Target, a YwbE family protein: MGPERQATTRSAIKAGITVDVVQKQDQRSGTLTRGVVSAILTNSATHPHGIKVRLTDGRVGRVQAIINTGADAGQKS

Starting antibody Fv: VH: EVKLDETGGGLVQPGRPMKLSCVASGFALSLLWVNWVRQSPEKGLEWVAQIIAWYASGETYYSDSVKGRFTISRDDSKSSVYLQMNNLRVEDMGIYYCTGRYSDTEYWGQGTSVTVSS VL: DVVMTQTPLSLPVSLGDQASISCRSSQSLLHSGGYNDLRWYLQKPGQSPKVLIYKASNRDSGVPDRFSGSGSGTDFTLKISRVEAEDLGVYFCSQTLSLPITFGGGTKLEIK

Predicted starting complex, target first:
């Protein structure tokens, strides 16, 4: 499953995983915020712009990448 | 190691087309904000076109100097971004770089030379 | 369009000198998220530009701590505390806060 399919599919996202999200104010810049998911806010099975989550520090954004153990997002190992 | 490799440059007569390619390796292309930037002695570094990351599907942007003549596109299955350049002008000549950005990290290719001369 | 103005155009130095390069923008580069959208690049002879500093003051991975960026709004400075031979080349600033992305005209750091 590619990075965009993981980020747009609710079932691929769980509380406790590390993600990179885009916050509303950062959509034009493309700056991402890394954090741990505390809640999944999108109710649908998919969302074309990324599953909306709340991070443990309270920030909200749409998932762009799921961060795997020890790897940067999108890197091919 | 993340790499961006530009190809397709060369000599072209004014009014003719040329297509540049940029192949990404070591990173998922769909996560990158990709720009074409050109460099010439007269104008320095000049932004040409942008195609943004996967979540803004179909969104492309162009400098006023190339709008209507150039088309940026992406094929994620080939890990490639393209710049179709139509009706080339002498002022389009320079070294064309493909750049990719993920959040604060930015990658540059080595560049491909475009010479527009009769 | 945001105009980026660098000074000086040429900066001759001796190895070990401190160097200081200025970049001024025609509009504020302060992003709504509280950071300045300014990057510094070094282009060594025969190479493509490489990022040194992002968000005005953050060193990119692998960039020595003798490089530092400062400034806010419209006025930014890159300093090199002790110039080494590998630092020679042309330095550019850029902004991506708004399209078109724009670059400074460059500052050539060269040996006296």
């Amino acid at each position: 499953m590619g990075p965009e399919r993981q980020a747009t599919t609710r079932s691929a996202i769980k509380a406790g995983i590390t993600v990179d999200v885009v916050q509303k104010q950062d959509q034009r810049s493309g700056t991402l915020t890394r954090g741990v998911v505390s809640a999944i806010l999108t109710n649908s099975a998919t969302h074309p712009h990324g599953i909306k989550v709340r991070l443990t520090d309270g920030r909200v954004g749409r998932v762009q990448a799921i961060i795997n153990t020890g790897a940067d997002a999108g890197q091919k190992s | 190691e993340v790499k961006l490799d530009e190809t397709g440059g060369g000599l072209v007569q004014p009014g003719r087309p040329m297509k540049l390619s940029c192949v990404a390796s070591g990173f998922a292309l769909s996560l990158l904000w990709v720009n074409w930037v050109r460099q010439s002695p007269e104008k320095g570094l000049e932004w040409v076109a942008q195609i943004i990351a996967w979540y803004a599907s179909g969104e492309t942007y162009y400098s006023d100097s190339v709008k209507g003549r150039f088309t940026i596109s992406r094929d994620d299955s080939k890990s490639s971004v393209y710049l179709q350049m139509n009706n080339l002008r002498v002022e389009d000549m320079g070294i064309y770089y493909c750049t990719g950005r993920y959040s604060d990290t930015e990658y540059w290719g080595q560049g491909t030379s475009v010479t527009v001369s009769s | 369009d945001v105009v980026m103005t660098q000074t000086p155009l040429s900066l001759p130095v001796s190895l070990g000198d401190q160097a200081s390069i200025s970049c001024r923008s025609s509009q504020s580069l302060l992003h709504s998220g509280g950071y300045n959208d300014l990057r510094w690049y070094l282009q060594k002879p025969g190479q493509s530009p490489k990022v040194l500093i992002y968000k005005a003051s953050n060193r990119d991975s692998g960039v020595p701590d003798r490089f530092s960026g400062s400034g806010s709004g419209t006025d930014f400075t890159l300093k090199i505390s002790r110039v080494e031979a590998e630092d020679l080349g042309v330095y550019f600033c850029s902004q991506t806060l708004s399209l078109p992305i724009t670059f400074g005209g460059g500052t050539k750091l060269e040996i006296k």

The site centers on target residues Q25 to L32, where a short polar helix carrying Q27, R28 and S29 runs through G30 and T31 into a strand. It also takes in the helical residues P3, E4, A7 and T8, the loop around H49, and the strand residues D20, Q64 and A65. Numbering is sequential along each chain and follows no antibody scheme. All structures and binding changes here are computational predictions, not experimental observations.

At the start, heavy-chain W33 lies against target R28 to G30, heavy-chain W54 and Y55 meet target H49, and heavy-chain Y102 and S103 cover target L32. Light-chain H31 and Y35 reach target Q25, D26, S29 and T31. Each mutant is compared with the parent sequence, meaning the best design up to that point.

The first mutant combines heavy-chain Y55I and Y107D with light-chain T96N, and is expected to be a much stronger binder. In CDR-H2, the old tyrosine rests on target H49, whereas the smaller, branched isoleucine fits against target E4, T8 and Q64. In CDR-L3, threonine has no lasting contact, but asparagine hydrogen bonds to target R28 through both backbone and side chain, and also to the backbone of target S29. Position 107 in CDR-H3 makes no stable contact either way. The Fv shifts, giving heavy-chain W33 and A56 hydrogen bonds to target Q27. The new packing and polar bonds probably both help, though their shares cannot be separated. All three substitutions enter the parent sequence.

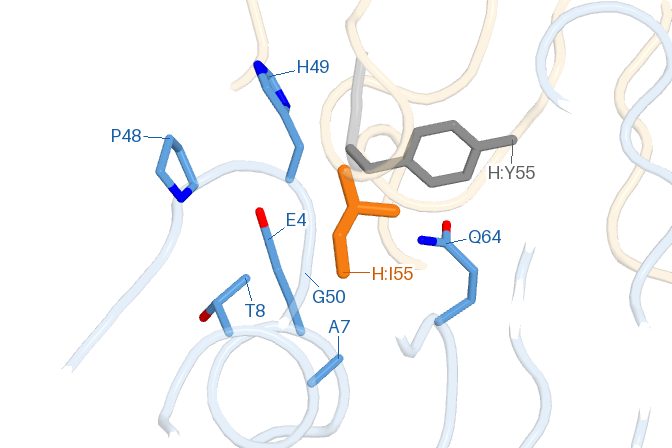
Heavy-chain Y55I near target E4, T8, H49 and Q64, with the old side chain in gray, the new one in orange and target residues in blue. The close-ups each come from a single predicted structure, whose polar contacts are dashed; some don't hold up in repeat predictions, and the text doesn't count them.

With heavy-chain I55G and Y102F, the Fv is expected to be about as strong a binder as before. Glycine gives up the isoleucine's packing but bonds to target Q64 through its backbone, and heavy-chain A56 loses its bond to target Q27. In CDR-H3, phenylalanine stays on target L32 and also reaches Q64 and A65. Gains and losses may cancel, and the parent sequence is kept.

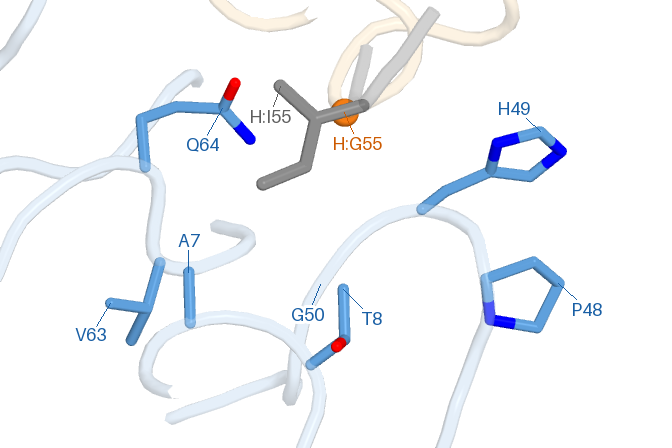
Heavy-chain I55G beside target T8, H49 and Q64.

A weaker binder is expected from heavy-chain W54K and I55S plus light-chain L99D. In CDR-H2, lysine loses the backbone bond to target H49, and serine trades packing for hydrogen bonds to target Q64. The CDR-L3 aspartate forms a salt bridge with target R28, but light-chain N96 loses both its bonds to that arginine. The new charge pair apparently does not repay these losses.

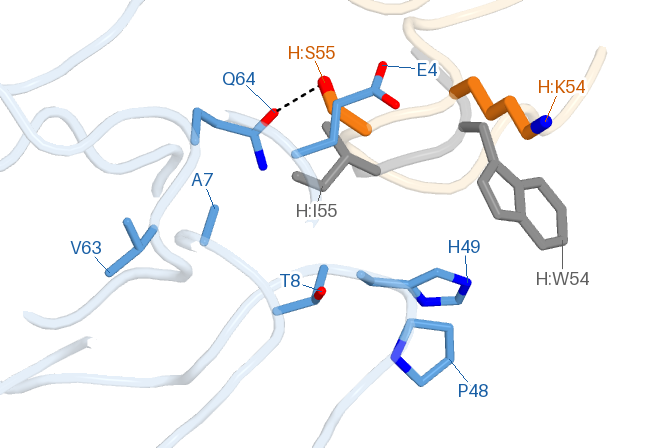
Heavy-chain I55S and W54K with target E4, T8, H49 and Q64.

Heavy-chain I52T with light-chain N96T and S98Q is expected to be a much weaker binder. Threonine at CDR-H2 position 52 only grazes target Q27 and R28, where isoleucine sits snugly. Restoring threonine at light-chain 96 keeps the backbone bond to target R28 but removes the amide's bonds to R28 and S29. Light-chain 98 remains peripheral, so the other two substitutions are the likelier causes.

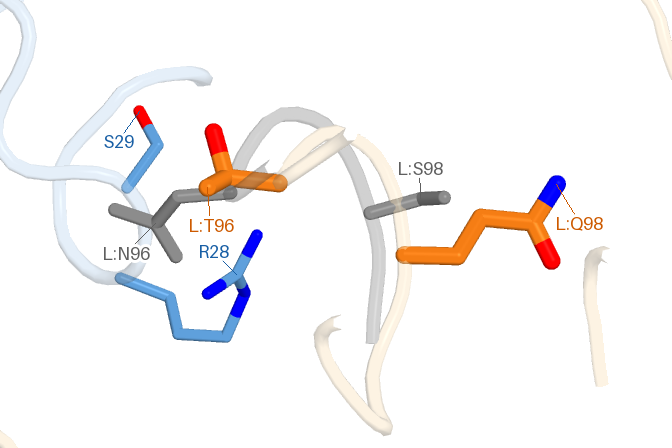
Light-chain N96T and S98Q next to target R28 and S29.

The mutant carrying heavy-chain L31I and light-chain L97N is expected to be a comparable binder. In CDR-H1, isoleucine meets target G74 in place of leucine's faint contacts with P3, E4 and Q64. CDR-L3 position 97 only brushes target R28 with either side chain. Both sit at the rim, which may explain the tolerance, and neither substitution is kept.

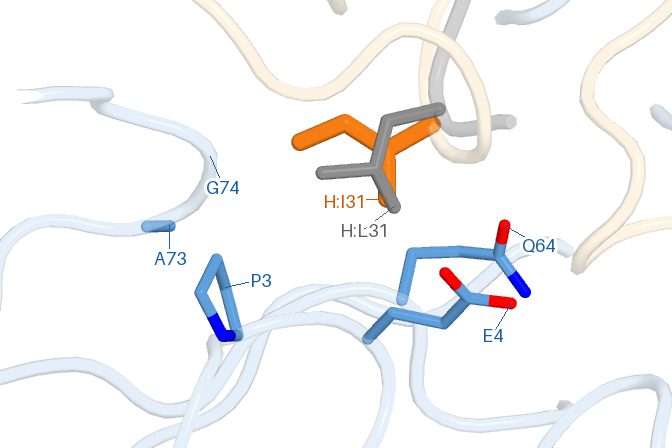
Heavy-chain L31I among target P3, E4, Q64 and G74.

Changing CDR-L3 with light-chain N96D, L97Y and I101Q is expected to give a weaker binder. Aspartate keeps the backbone bond to target R28 and makes a salt bridge with it, but the bond to the target S29 backbone disappears. Unlike asparagine, aspartate has no side-chain hydrogen bond donor, which may matter more here than charge. The other two substitutions also remove slight contacts with target R28.

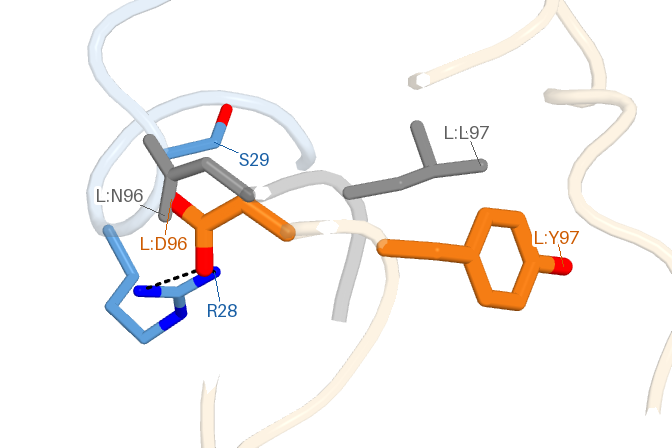
Light-chain N96D and L97Y with target R28 and S29.

Heavy-chain I52E and S57R, together with light-chain S98D, are expected to make the binder neither appreciably stronger nor weaker. Glutamate loosens the contact with target Q27 and R28, while the CDR-H2 arginine lies along Q27 and hydrogen bonds to it, perhaps in compensation. Heavy-chain A56 switches its backbone bond from target Q27 to H49. Neither new acid forms a salt bridge with target R28. The parent sequence stands.

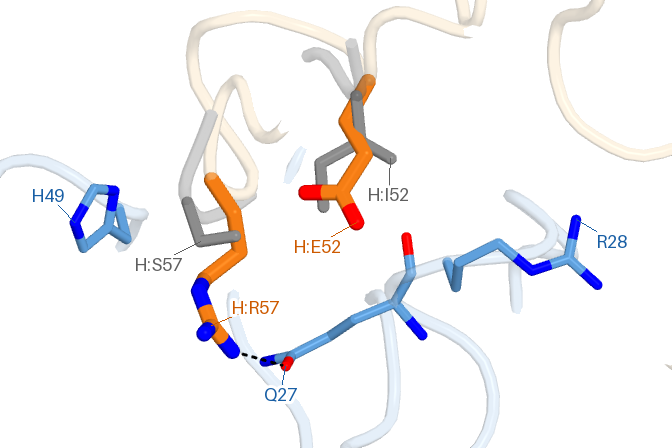
Heavy-chain S57R and I52E near target Q27, R28 and H49.

A much weaker binder is expected when heavy-chain W33H and I55Y accompany light-chain I101Y. The CDR-H1 histidine still bonds to the target backbone, but the restored tyrosine at heavy-chain 55 lies against target V22, Q27 and Q64, leaving E4 and T8. Light-chain Y101 hydrogen bonds to target R28, while light-chain N96 loses its hold on that residue. The two bulky rings may make their contacts at the expense of better ones.

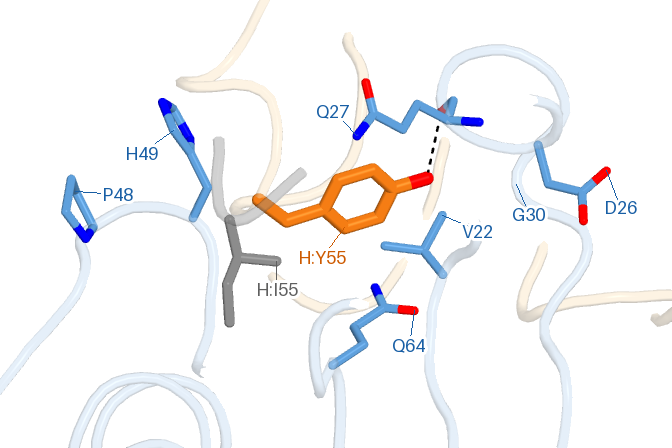
Heavy-chain I55Y with target V22, Q27, H49 and Q64.

The heavy-chain L31K and Y102M mutant is expected to be a weaker binder. Lysine in CDR-H1 touches target E4 without forming a salt bridge, and methionine in CDR-H3 covers target L32 as tyrosine does. A flat ring may suit that leucine better than a flexible chain, but the contacts do not clearly explain the decline.

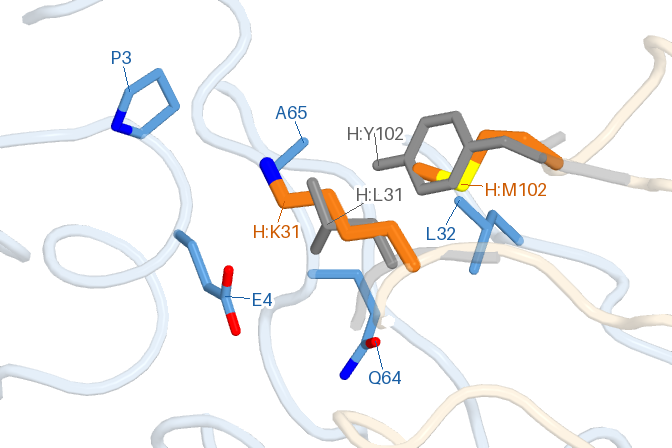
Heavy-chain L31K and Y102M beside target E4, L32 and Q64.

Light-chain Y35S and L99W are also expected to yield a weaker binder. In CDR-L1, the short serine loses both the tyrosine's hydrogen bond and its ring contact with target T31. Tryptophan rests against target R28 as leucine does, but the bonds from light-chain N96 to R28 vanish, as does that from heavy-chain A56 to target Q27. Either substitution could be responsible.

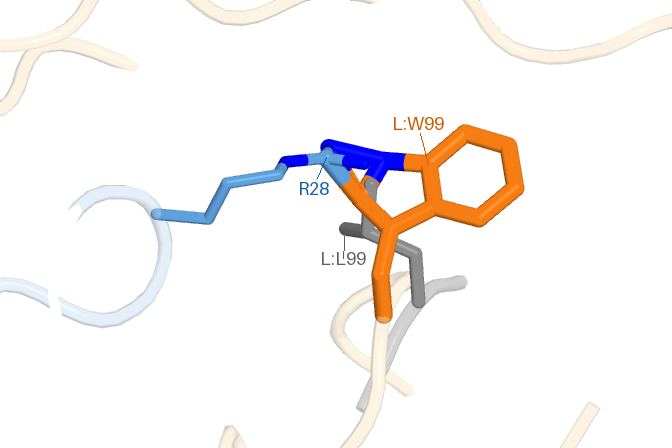
Light-chain L99W and target R28.

With heavy-chain S57G and light-chain N96R, the Fv is expected to be a much weaker binder. Heavy-chain 57 has little contact before or after. Arginine at light-chain 96 retains only the backbone bond to target R28, losing the side-chain bonds to R28 and S29. A long, positive side chain beside a target arginine is plausibly a poor replacement for a compact amide.

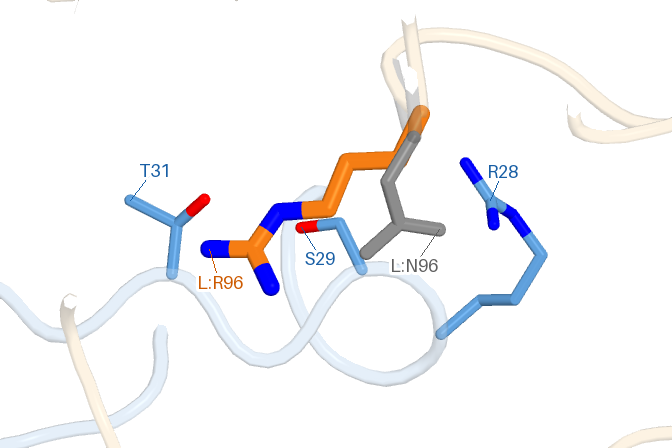
Light-chain N96R near target R28, S29 and T31.

Pairing heavy-chain W33F with heavy-chain S103R is expected to produce a much weaker binder. Phenylalanine lacks the ring NH that tryptophan offers to the target Q27 backbone. The CDR-H3 arginine gains a salt bridge with target D20 but comes close to the like-charged target R34. The Fv shifts, parting heavy-chain Y102 from target L32 and light-chain N96 from target S29, so the damage seems to extend across the site.

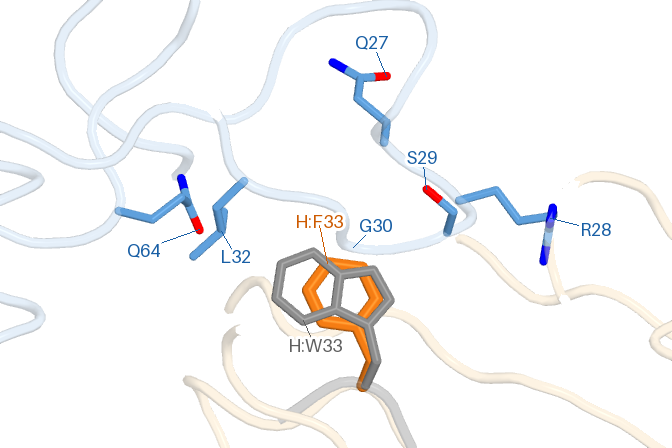
Heavy-chain W33F alongside target Q27, R28, S29 and G30.

A mutant with heavy-chain S57L and light-chain L97D and L99Q is expected to be a weaker binder. The new leucine reaches target H49, the aspartate makes no lasting contact, and the glutamine stays against target R28. Light-chain N96 again loses its bonds to R28, and heavy-chain A56 its bond to target Q27. All three mutants that replace light-chain L99 share these losses, suggesting that leucine helps position the target arginine.

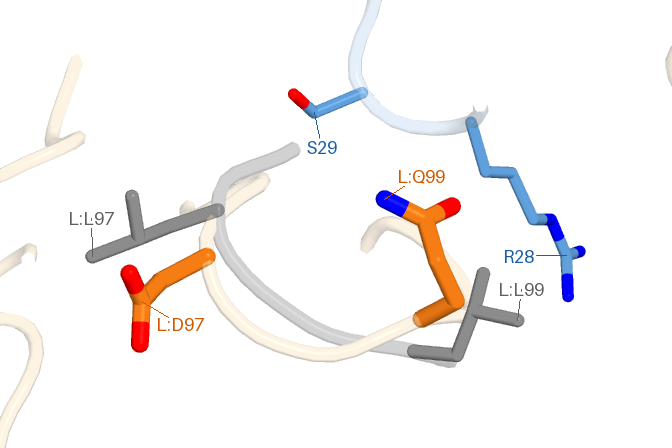
Light-chain L99Q and L97D beside target R28 and S29.

Heavy-chain A28T and S103N are expected to make a stronger binder. In CDR-H1, threonine comes into slight contact with target P3 and E4, where alanine has no stable partner. In CDR-H3, asparagine keeps the contact with target L32 and adds a hydrogen bond to its backbone, perhaps because the amide reaches further than serine's hydroxyl. That bond is the likelier source of the gain, although neither substitution is tested alone. Both join the parent sequence.

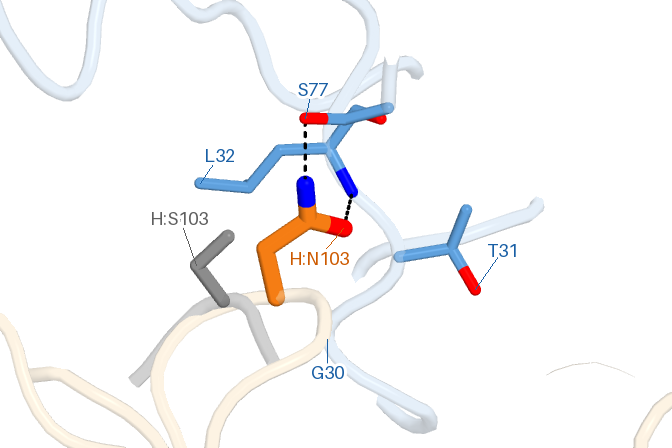
Heavy-chain S103N with target G30, T31 and L32.

On this new parent sequence, heavy-chain A56S and S57T with light-chain S98E are expected to give a weaker binder. The CDR-H2 serine skims several target residues but loses alanine's backbone bond to target Q27, and heavy-chain W54 no longer lies against target H49. The threonine and glutamate remain marginal. Earlier mutants lose the Q27 bond at no evident cost, so a broader change in the loop's fit may be involved.

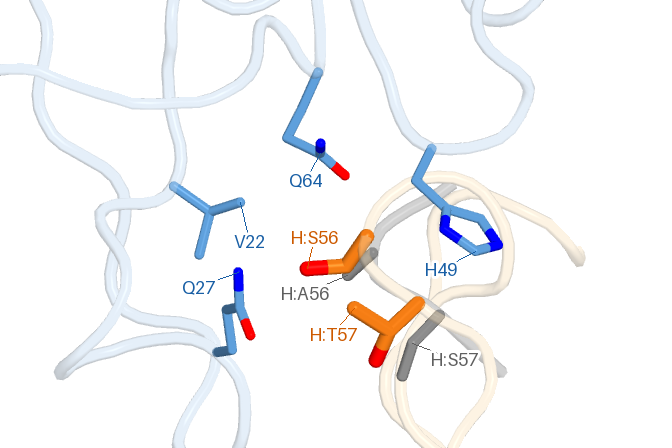
Heavy-chain A56S and S57T near target V22, Q27, H49 and Q64.

A binder of similar strength is expected from heavy-chain L32F and W54K. The CDR-H1 phenylalanine just reaches target Q75. Lysine gives up tryptophan's packing and backbone bond at target H49, and heavy-chain I55 loses contact with target E4. The contacts do not show why this costs so little. Neither substitution is adopted.

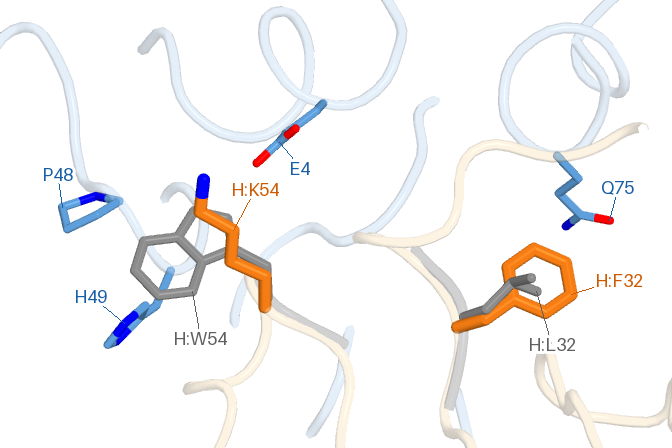
Heavy-chain W54K and L32F with target E4, H49 and Q75.

The best design overall carries heavy-chain A28T, Y55I, S103N and Y107D and light-chain T96N. It is expected to be a much stronger binder than the starting Fv, and its interface is predicted with confidence.

Final sequence: VH: EVKLDETGGGLVQPGRPMKLSCVASGFTLSLLWVNWVRQSPEKGLEWVAQIIAWIASGETYYSDSVKGRFTISRDDSKSSVYLQMNNLRVEDMGIYYCTGRYNDTEDWGQGTSVTVSS VL: DVVMTQTPLSLPVSLGDQASISCRSSQSLLHSGGYNDLRWYLQKPGQSPKVLIYKASNRDSGVPDRFSGSGSGTDFTLKISRVEAEDLGVYFCSQNLSLPITFGGGTKLEIK

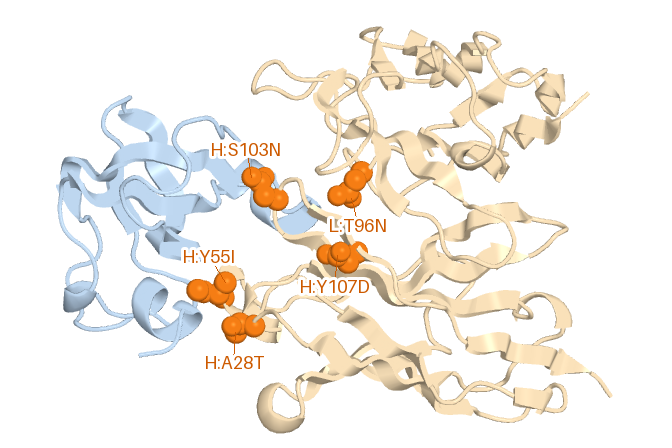
The whole final complex, with the target in pale blue, the binder in pale orange and side chains that differ from the start as orange spheres.

The predictions favor a binder that surrounds target R28 with neutral hydrogen bonding groups and hydrophobic packing. Light-chain 96 is best as asparagine, linking target R28 and S29, while light-chain L99 and heavy-chain I52 and Y61 lie against the arginine. Tryptophan at heavy-chain 33 bonds to the neighboring target backbone, and tyrosine at light-chain 35 holds target T31. On one flank, isoleucine at heavy-chain 55 fits among target E4, T8, H49 and Q64. On the other, an aromatic ring at heavy-chain 102 and asparagine at heavy-chain 103 engage target L32.

The predictions disfavor replacing light-chain N96 or making nearby substitutions that break its bonds. Acids placed near target R28 bring no expected gain, even with a salt bridge, and mutants with a smaller ring at heavy-chain 33 fare poorly. Heavy-chain 31, 54 and 57 and light-chain 97 and 98 tolerate change in some combinations. Because every mutant carries several substitutions, these preferences at single positions remain inferences.